# Fitting a minibinder to an acyl carrier protein

The surface this binder covers, on an acyl carrier protein from Vallitalea, is mostly helical, with a hydrophobic patch bordered by charged side chains. The binder has 82 residues and approaches mainly with its β-strands. Every structure and binding effect described here is computed, not measured.

Target sequence: MENMEIEKKVISIVEDYLDDENIEINKESNLRVDTGINSMVLISMILKFEDTFMITIDDDDIPKMITVNDIVTYIGEKLN

Starting binder: SPLTPEERRRRAIEVVERNPDVFEELLSKFPGARLKIRVLDDSIYLVIKDEDGNALLIERVRGDPEELVEAAKSAIEKLESQ

Modelled complex:
């Protein structure tokens, strides 16, 4: 799966978990600061990423995922 | 800090394994679902998820893994009162 395809899927998932449709999401977006999501929503998104990409995300890696691009890079590494 | 995230996760799993009656009862409320423990920061998340990656229930426990038993019991009571 190419990084652009991963990015599109990640952004779509993030948008699905946002209540405010006016928030613009791109790969530079900070998950906590730019979206206002809490830890419960973050845990829910992580589960959806694991299922969508058929990967396992270690708990210790979650705090390292600051931006959308951090998630895309992580998933790309897990898939390749 | 009293527990590392890894130690907190390990102890949380042990709590679930030592208390099968409570956690099996909770899981029985969600046919086909799976129970998962996740640790983030100082919190433990008791998660029930379906086959499609959706969280059906998330209960947050802060600090002490042994509190997962009371969180599960409280969740059962809430589900039975609906």
């Amino acid at each position: 799966m190419e990084n652009m395809e991963i990015e599109k899927k990640v952004i779509s998932i993030v948008e699905d978990y946002l209540d405010d449709e006016n928030i613009e999401i791109n790969k530079e977006s900070n998950l906590r600061v730019d979206t206002g999501i809490n830890s419960m929503v973050l845990i829910s998104m992580i589960l959806k990423f694991e299922d969508t990409f058929m990967i396992t995300i270690d708990d210790d890696d979650i705090p390292k995922m600051i931006t959308v691009n951090d998630i895309v890079t992580y998933i790309g590494e897990k898939l390749n | 800090s009293p527990l590392t995230p890894e130690e907190r996760r390990r102890r949380a799993i042990e709590v679930v394994e030592r208390n099968p009656d409570v956690f099996e009862e909770l899981l029985s409320k969600f046919p086909g679902a799976r129970l998962k423990i996740r640790v983030l920061d100082d919190s433990i998340y008791l998660v029930i998820k379906d086959e499609d990656g959706n969280a059906l229930l998330i209960e947050r426990v802060r600090g002490d893994p042994e509190e997962l038993v009371e969180a599960a019991k409280s969740a059962i009571e809430k589900l039975e009162s609906q």

Each trial makes three mutations in the binder and compares the variant with the working design, the best sequence so far.

## Trial 1: leucine 40 to phenylalanine, lysine 49 to glutamate, arginine 60 to valine

Leu40, on the binder's first strand, rests against target Ile43, Ile62 and Pro63. Lys49 lies against target Leu47, and Arg60 grazes target Met40.

Introducing these mutations gives no real shift in predicted binding, so the working design stays. Phe40 and Glu49 keep their predecessors' partners and Val60 settles against Met40, but binder Tyr45 loses contact with Met40 and Ile43. Gains and losses may cancel.

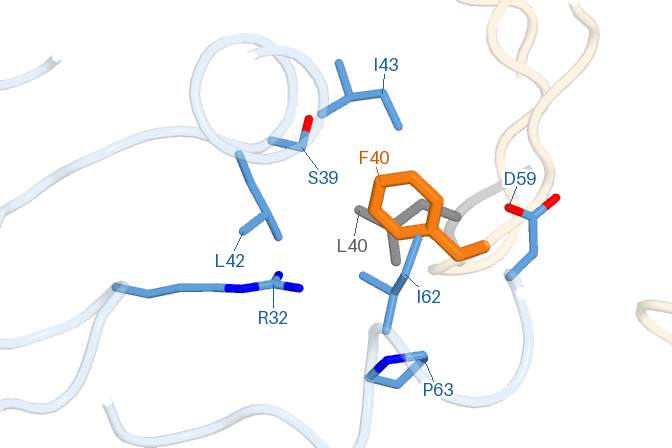
Leucine 40 to phenylalanine near target Ile43, Ile62 and Pro63, with the old side chain gray, the new one orange and target residues blue. The close-ups each come from a single predicted structure, whose polar contacts are dashed; the text goes by what most predictions agree on, which may be fewer bonds.

## Trial 2: proline 5 to valine, isoleucine 37 to valine, tyrosine 45 to phenylalanine

Pro5, in the first helix, brushes target Asp60, and Ile37 brushes target Asp59. Tyr45, on the second strand, hydrogen-bonds to target Ser39 and lies against Met40 and Ile43.

In this binder, the set is a predicted improvement, and it becomes the working design. Val5 meets both aspartates, while Val37 remains marginal. Phe45 gives up the hydrogen bond but contacts all three of tyrosine's partners. A nonpolar ring may suit this greasy patch, although no mutation is tested alone.

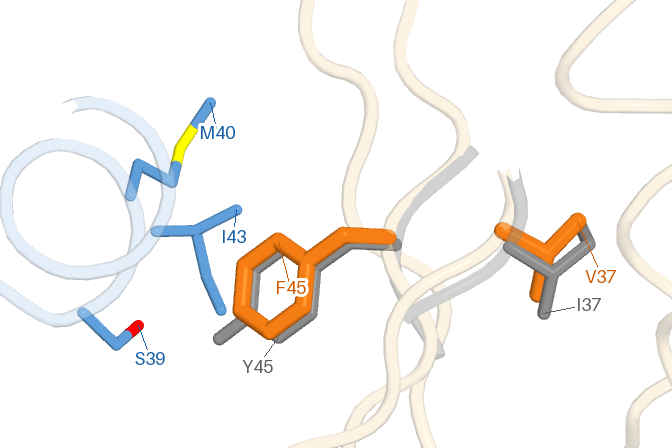
Tyrosine 45 to phenylalanine and isoleucine 37 to valine, with target Ser39, Met40 and Ile43.

## Trial 3: arginine 38 to lysine, lysine 49 to alanine, isoleucine 58 to valine

Arg38, on the first strand, lies along target Ile43, forms salt bridges with Glu50 and Asp59, and hydrogen-bonds to the Ile57 backbone. Lys49 now only skims target Leu47, and Ile58, on the third strand, contacts target Met40 and Ile43.

The variant is predicted to bind about equally well and is not kept. Lys38 preserves all of arginine's interactions and adds Leu47, suggesting that either long, positive side chain serves. Ala49 leaves the interface, and Val58 retains only Met40.

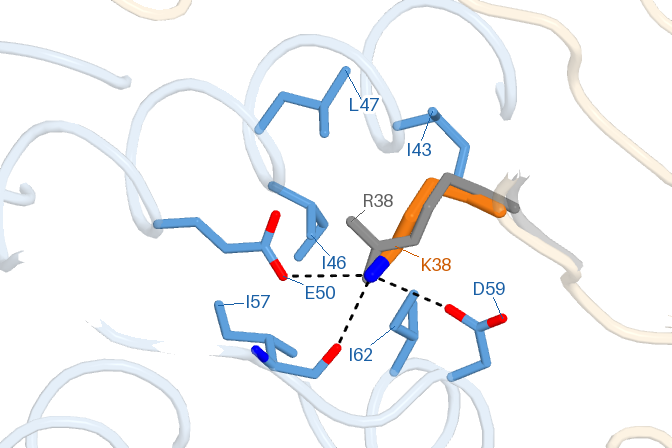
Arginine 38 to lysine among target Ile43, Leu47, Glu50, Ile57 and Asp59.

## Trial 4: glutamate 6 to methionine, arginine 38 to lysine, aspartate 41 to asparagine

Glu6, in the first helix, sits near the like charge of target Asp60. Arg38 bridges target Glu50 and Asp59, and Asp41, in a loop, grazes target Pro63.

The mutant looks even with the working design in predicted binding and is set aside. Met6 replaces a likely repulsion with contact against Asp60, without evident net benefit. Lys38 again keeps both salt bridges, and Asn41 stays peripheral.

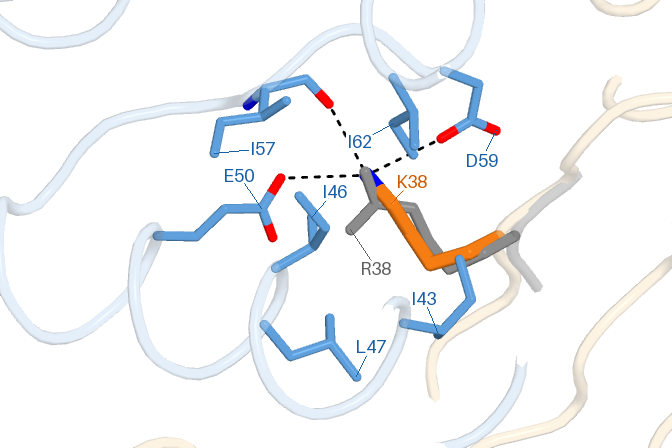
Arginine 38 to lysine, with target Glu50, Asp59 and their neighbors.

## Trial 5: valine 5 to serine, arginine 38 to glutamate, isoleucine 58 to threonine

Val5 contacts target Asp59 and Asp60, Arg38 pairs with the target's acidic groups, and Ile58 covers target Met40 and Ile43.

These mutations bring a steep decline in predicted binding and are discarded. The variant cannot be placed reliably on the target. A negative charge between Glu50 and Asp59 is a plausible cause, though two nonpolar side chains also turn polar.

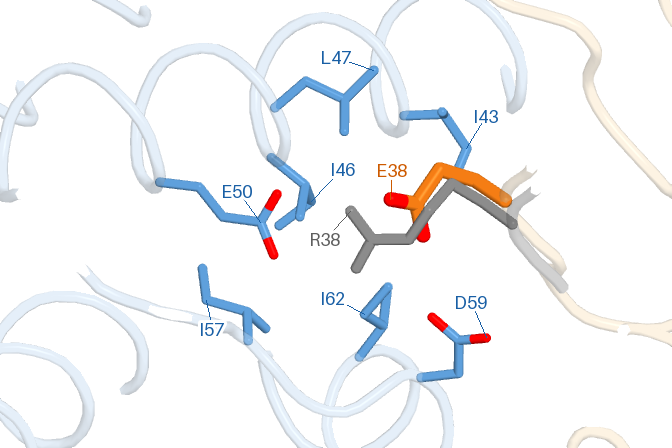
Arginine 38 to glutamate near target Glu50, Ile57 and Asp59.

## Trial 6: arginine 9 to glutamine, arginine 34 to glutamate, lysine 73 to arginine

Arg9, in the first helix, forms a salt bridge with target Asp59. Neither Arg34, on the first strand, nor Lys73, in the third helix, has a lasting target contact.

The combination improves predicted binding and becomes the working design. Gln9 hydrogen-bonds to Asp59 and rests against it, while Glu34 and Arg73 stay clear of the target. Binder Arg38 also closes in on Asp59, and Leu40 gains target Ser39 and Leu42. Glutamine may let this region seat more closely, but indirect effects of the other two mutations remain possible.

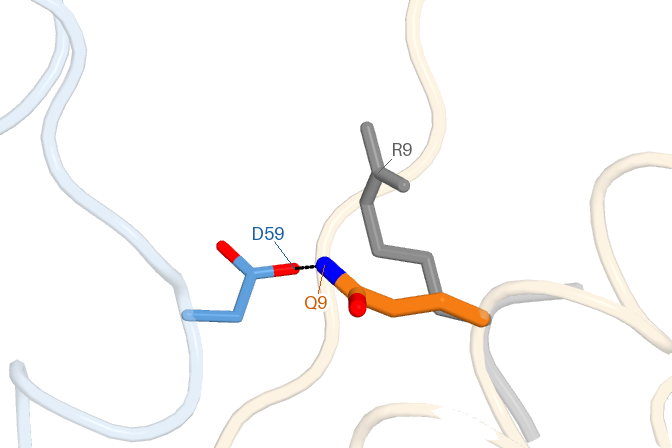
Arginine 9 to glutamine beside target Asp59.

## Trial 7: glutamine 9 to arginine, lysine 36 to tyrosine, phenylalanine 45 to leucine

Gln9 hydrogen-bonds to target Asp59, Lys36 skims target Leu47, and Phe45 spans target Ser39, Met40 and Ile43.

This variant is predicted to bind much more weakly and is dropped. Arg9 restores its salt bridge, but Tyr36 finds no steady partner and Leu45 reaches only Ile43. Binder Leu40 also loses Ile43 and Pro63. Thinner coverage of the hydrophobic patch probably contributes.

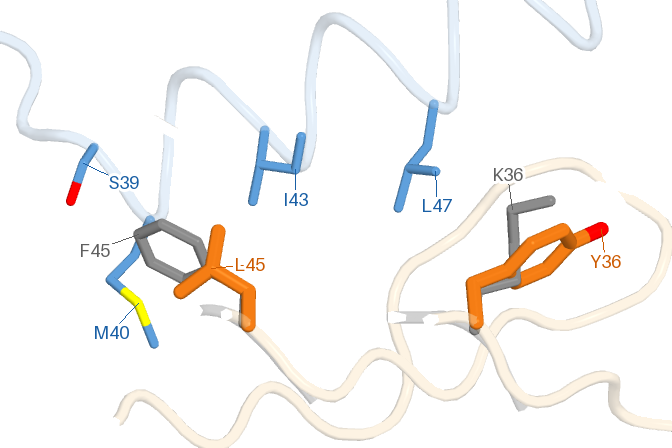
Phenylalanine 45 to leucine and lysine 36 to tyrosine, with target Ser39, Met40, Ile43 and Leu47.

## Trial 8: glutamine 9 to glutamate, leucine 40 to isoleucine, phenylalanine 45 to arginine

Gln9 engages target Asp59, while Leu40 and Phe45 cover the target's hydrophobic patch, both touching Ser39 and Ile43.

The mutant looks like a large step backward in predicted binding and is rejected. No dependable complex emerges. Glu9 would face a like charge and Arg45 would bring charge onto a nonpolar surface, so either could be responsible, as could isoleucine's different shape.

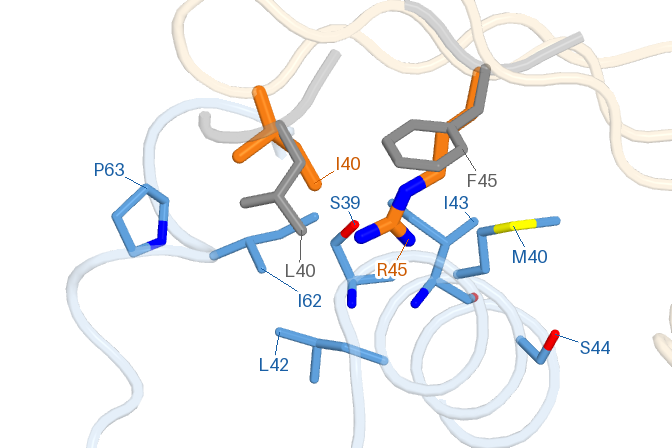
Leucine 40 to isoleucine and phenylalanine 45 to arginine, overlaid on the earlier pose near target Met40, Ile43 and Pro63.

## Trial 9: isoleucine 58 to valine, proline 65 to alanine, glutamate 80 to lysine

Ile58 now contacts target Met40 and Ser44. Pro65 and Glu80, in the third helix, lie away from the interface.

Introducing the three leaves predicted binding about level, and the working design stands. Val58 keeps Met40, binder Ala55 picks up Ser44, and the helix positions remain out of contact. A smaller hydrophobic residue again seems tolerable at 58.

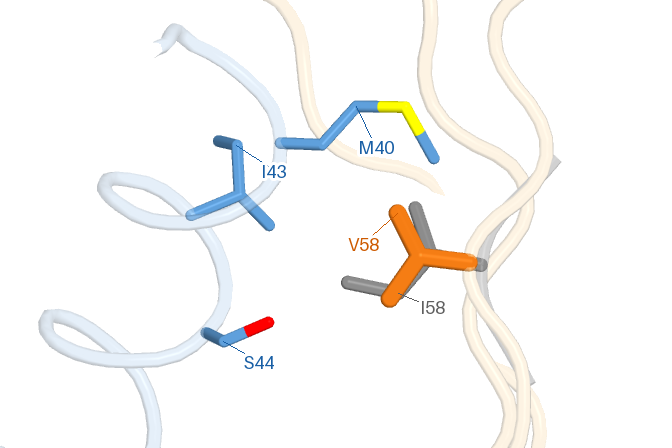
Isoleucine 58 to valine near target Met40, Ile43 and Ser44.

## Trial 10: arginine 38 to leucine, valine 39 to isoleucine, aspartate 41 to asparagine

Arg38 bridges target Glu50 and Asp59, and the Val39 backbone hydrogen-bonds to Asp59. Asp41 now forms a salt bridge with target Arg32.

The set is a major setback for predicted binding and is not retained. The binder adopts a different pose, with Leu38 against target Met40 and Ile43, Ile39 disengaged and Asn41 grazing target Leu47. The lost charge pairs probably helped fix its orientation.

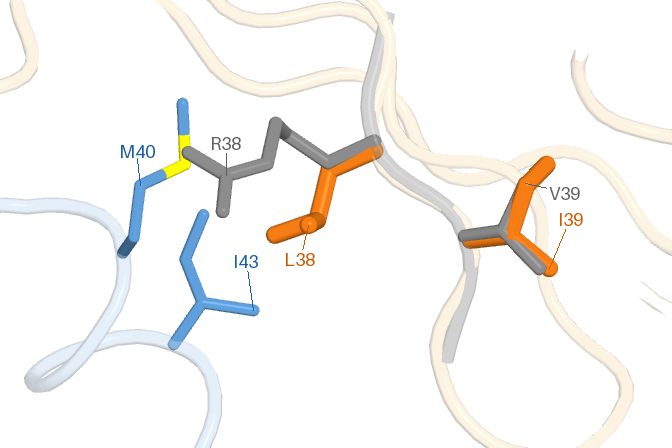
Arginine 38 to leucine and valine 39 to isoleucine near target Met40 and Ile43, with the old binder overlaid on the new pose.

## Trial 11: valine 47 to glutamine, aspartate 52 to histidine, isoleucine 58 to serine

Val47, on the second strand, lightly touches target Ile43 and Leu47. Asp52, in a loop, makes a backbone hydrogen bond to target Lys48, and Ile58 meets target Met40 and Ser44.

The variant is expected to bind far worse and is discarded. His52 keeps the backbone bond, Gln47 presses against Ile43 and Leu47, and Ser58 holds only Met40. Polar groups on this hydrophobic surface may cost more in lost hydration than they repay.

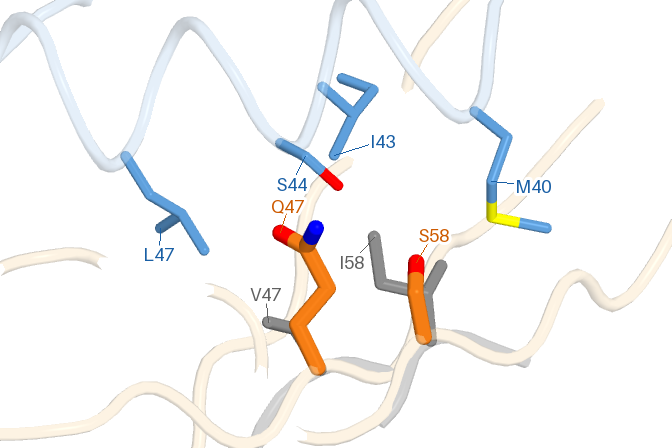
Isoleucine 58 to serine and valine 47 to glutamine, with target Met40, Ile43, Ser44 and Leu47.

## Trial 12: arginine 38 to phenylalanine, leucine 40 to histidine, aspartate 52 to serine

Arg38 pairs with target Glu50 and Asp59, Leu40 nestles among target Leu42, Ile43, Ile62 and Pro63, and Asp52 bonds to target Lys48.

In the prediction, the mutant looks like a long step backward, and it is dropped. Its position on the target is uncertain. Phenylalanine cannot form salt bridges and histidine is polar for leucine's site, so both are plausible causes.

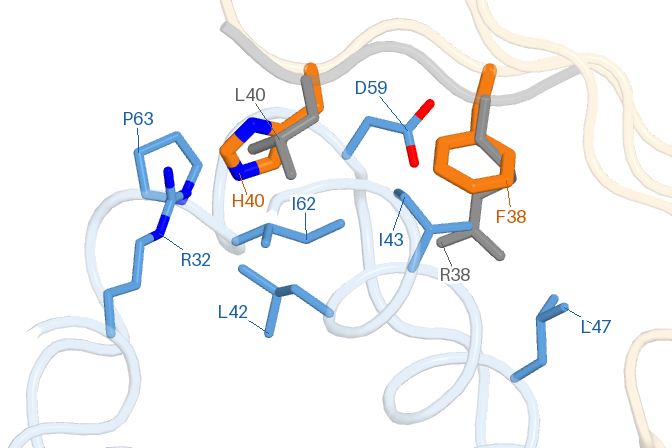
Arginine 38 to phenylalanine and leucine 40 to histidine, overlaid on the earlier pose near target Ile43, Asp59 and Ile62.

## Trial 13: glutamine 9 to methionine, valine 37 to asparagine, arginine 38 to glutamine

All three original residues approach target Asp59: Gln9 through a hydrogen bond, Val37 glancingly and Arg38 through a salt bridge.

These mutations produce a sharp fall in predicted binding and are rejected. No trustworthy pose is found. Losing both the hydrogen-bonding amide at 9 and the charge at 38 likely leaves Asp59 poorly partnered.

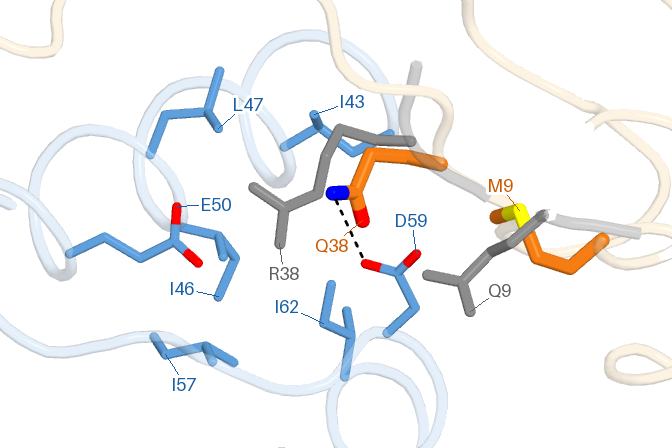
Arginine 38 to glutamine and glutamine 9 to methionine, with target Glu50, Ile57 and Asp59.

## Trial 14: arginine 38 to glutamine, valine 47 to tyrosine, arginine 60 to phenylalanine

Arg38 holds its two salt bridges, Val47 skims target Ile43 and Leu47, and Arg60 has no stable target partner.

The combination is a severe setback for predicted binding and is not kept. Again the binder's placement is unreliable. Glutamine at 38 recurs, suggesting that a neutral amide cannot replace the charge, although the bulky Tyr47 could also interfere.

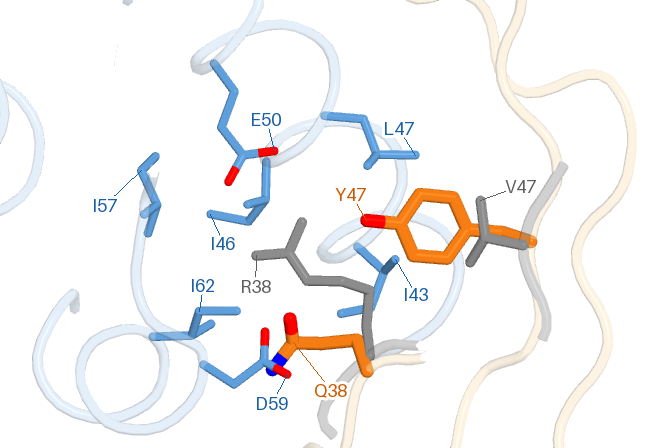
Arginine 38 to glutamine and valine 47 to tyrosine, overlaid on the earlier pose near target Ile43, Leu47, Glu50 and Asp59.

## Trial 15: aspartate 41 to leucine, glutamate 51 to serine, alanine 55 to methionine

These are all loop positions. Asp41 pairs with target Arg32, Glu51 brushes target Asp51, and Ala55 brushes target Ser44 and Leu47.

The variant is predicted to bind much less well and is set aside. It yields no credible complex. Leucine forfeits a salt bridge and methionine may crowd the target, but the cause is unresolved.

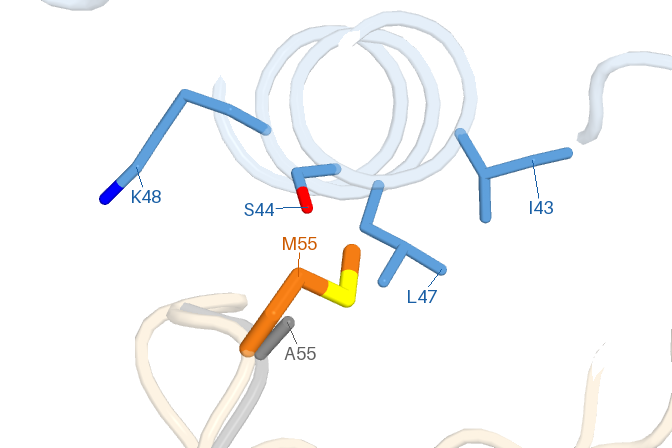
Alanine 55 to methionine, overlaid on the earlier pose near target Ser44, Leu47 and Lys48.

## Trial 16: valine 37 to leucine, valine 47 to methionine, aspartate 52 to glutamate

Val37 grazes target Asp59, Val47 grazes target Ile43 and Leu47, and the Asp52 backbone bonds to target Lys48.

The mutant looks far weaker in predicted binding and is discarded. Leu37 and Glu52 preserve the old contacts, and Met47 meets its partners more fully. The contacts do not explain this result.

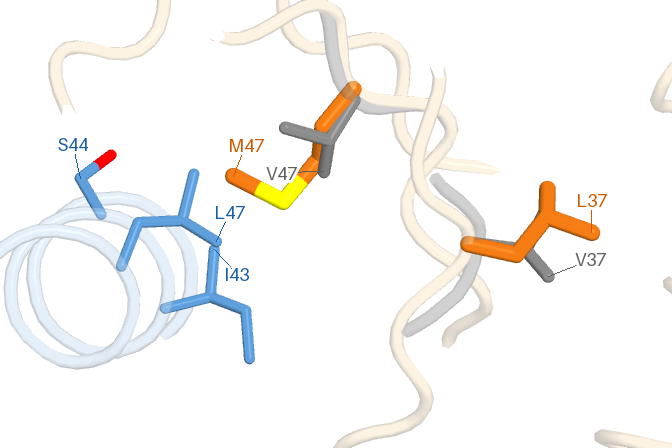
Valine 47 to methionine and valine 37 to leucine, with target Ile43, Ser44 and Leu47.

## Trial 17: glutamine 9 to arginine, lysine 49 to leucine, glutamate 51 to glutamine

Gln9 hydrogen-bonds to target Asp59, while Lys49 and Glu51 lightly touch target Leu47 and Asp51, respectively.

Introducing these mutations lowers predicted binding, and the working design stays. Arg9 regains its salt bridge, Leu49 rests on Leu47, and Gln51 remains marginal. However, binder Arg38 fits less snugly against Asp59, and binder Glu6 approaches the like charge of target Asp60. Arginine at 9 may disturb this corner despite its attractive charge.

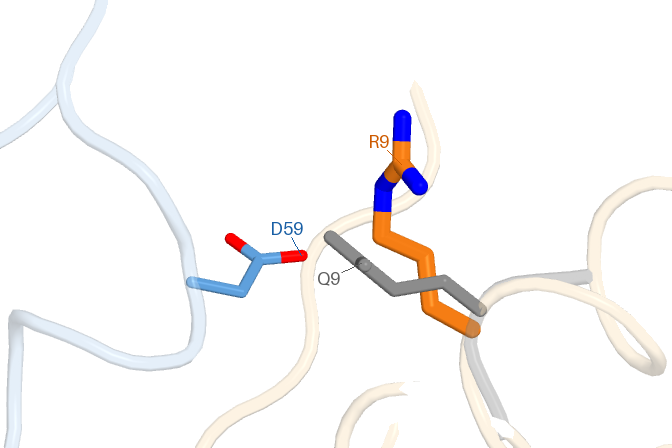
Glutamine 9 to arginine beside target Asp59.

## The resulting design

The best design is the one from trial 6. It carries Val5, Gln9, Glu34, Val37, Phe45 and Arg73, has a confidently modelled interface, and is predicted to bind better than the start.

Final binder: SPLTVEERQRRAIEVVERNPDVFEELLSKFPGAELKVRVLDDSIFLVIKDEDGNALLIERVRGDPEELVEAARSAIEKLESQ

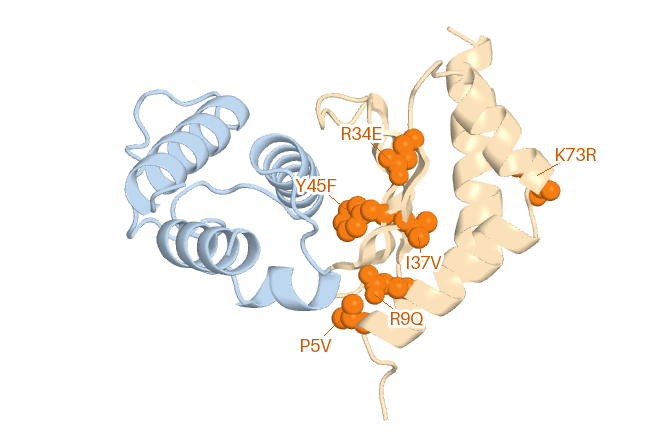
The final complex, with the target pale blue, the binder pale orange and side chains that differ from the start as orange spheres.

## What this target wants from a binder

The predictions favor a long, positive side chain at binder position 38, reaching target Glu50 and Asp59. Arginine and lysine both serve, and every variant with another residue there fares far worse. Around target Asp59, they also favor glutamine at binder position 9 and the backbone hydrogen bond from Val39.

Over target Met40, Ile43, Ile62 and Pro63, they favor nonpolar binder residues: leucine or phenylalanine at 40, phenylalanine at 45, and isoleucine or valine at 58. At the rim, binder Val5 meets target Asp60, Asp41 pairs with target Arg32, and Asp52 and Asn54 hydrogen-bond to target Lys48.

The predictions argue against acidic groups facing Asp59, polar or charged residues on the hydrophobic patch, and larger replacements for binder Val47. Because the mutations always come in threes, these preferences are inferences from patterns across the trials.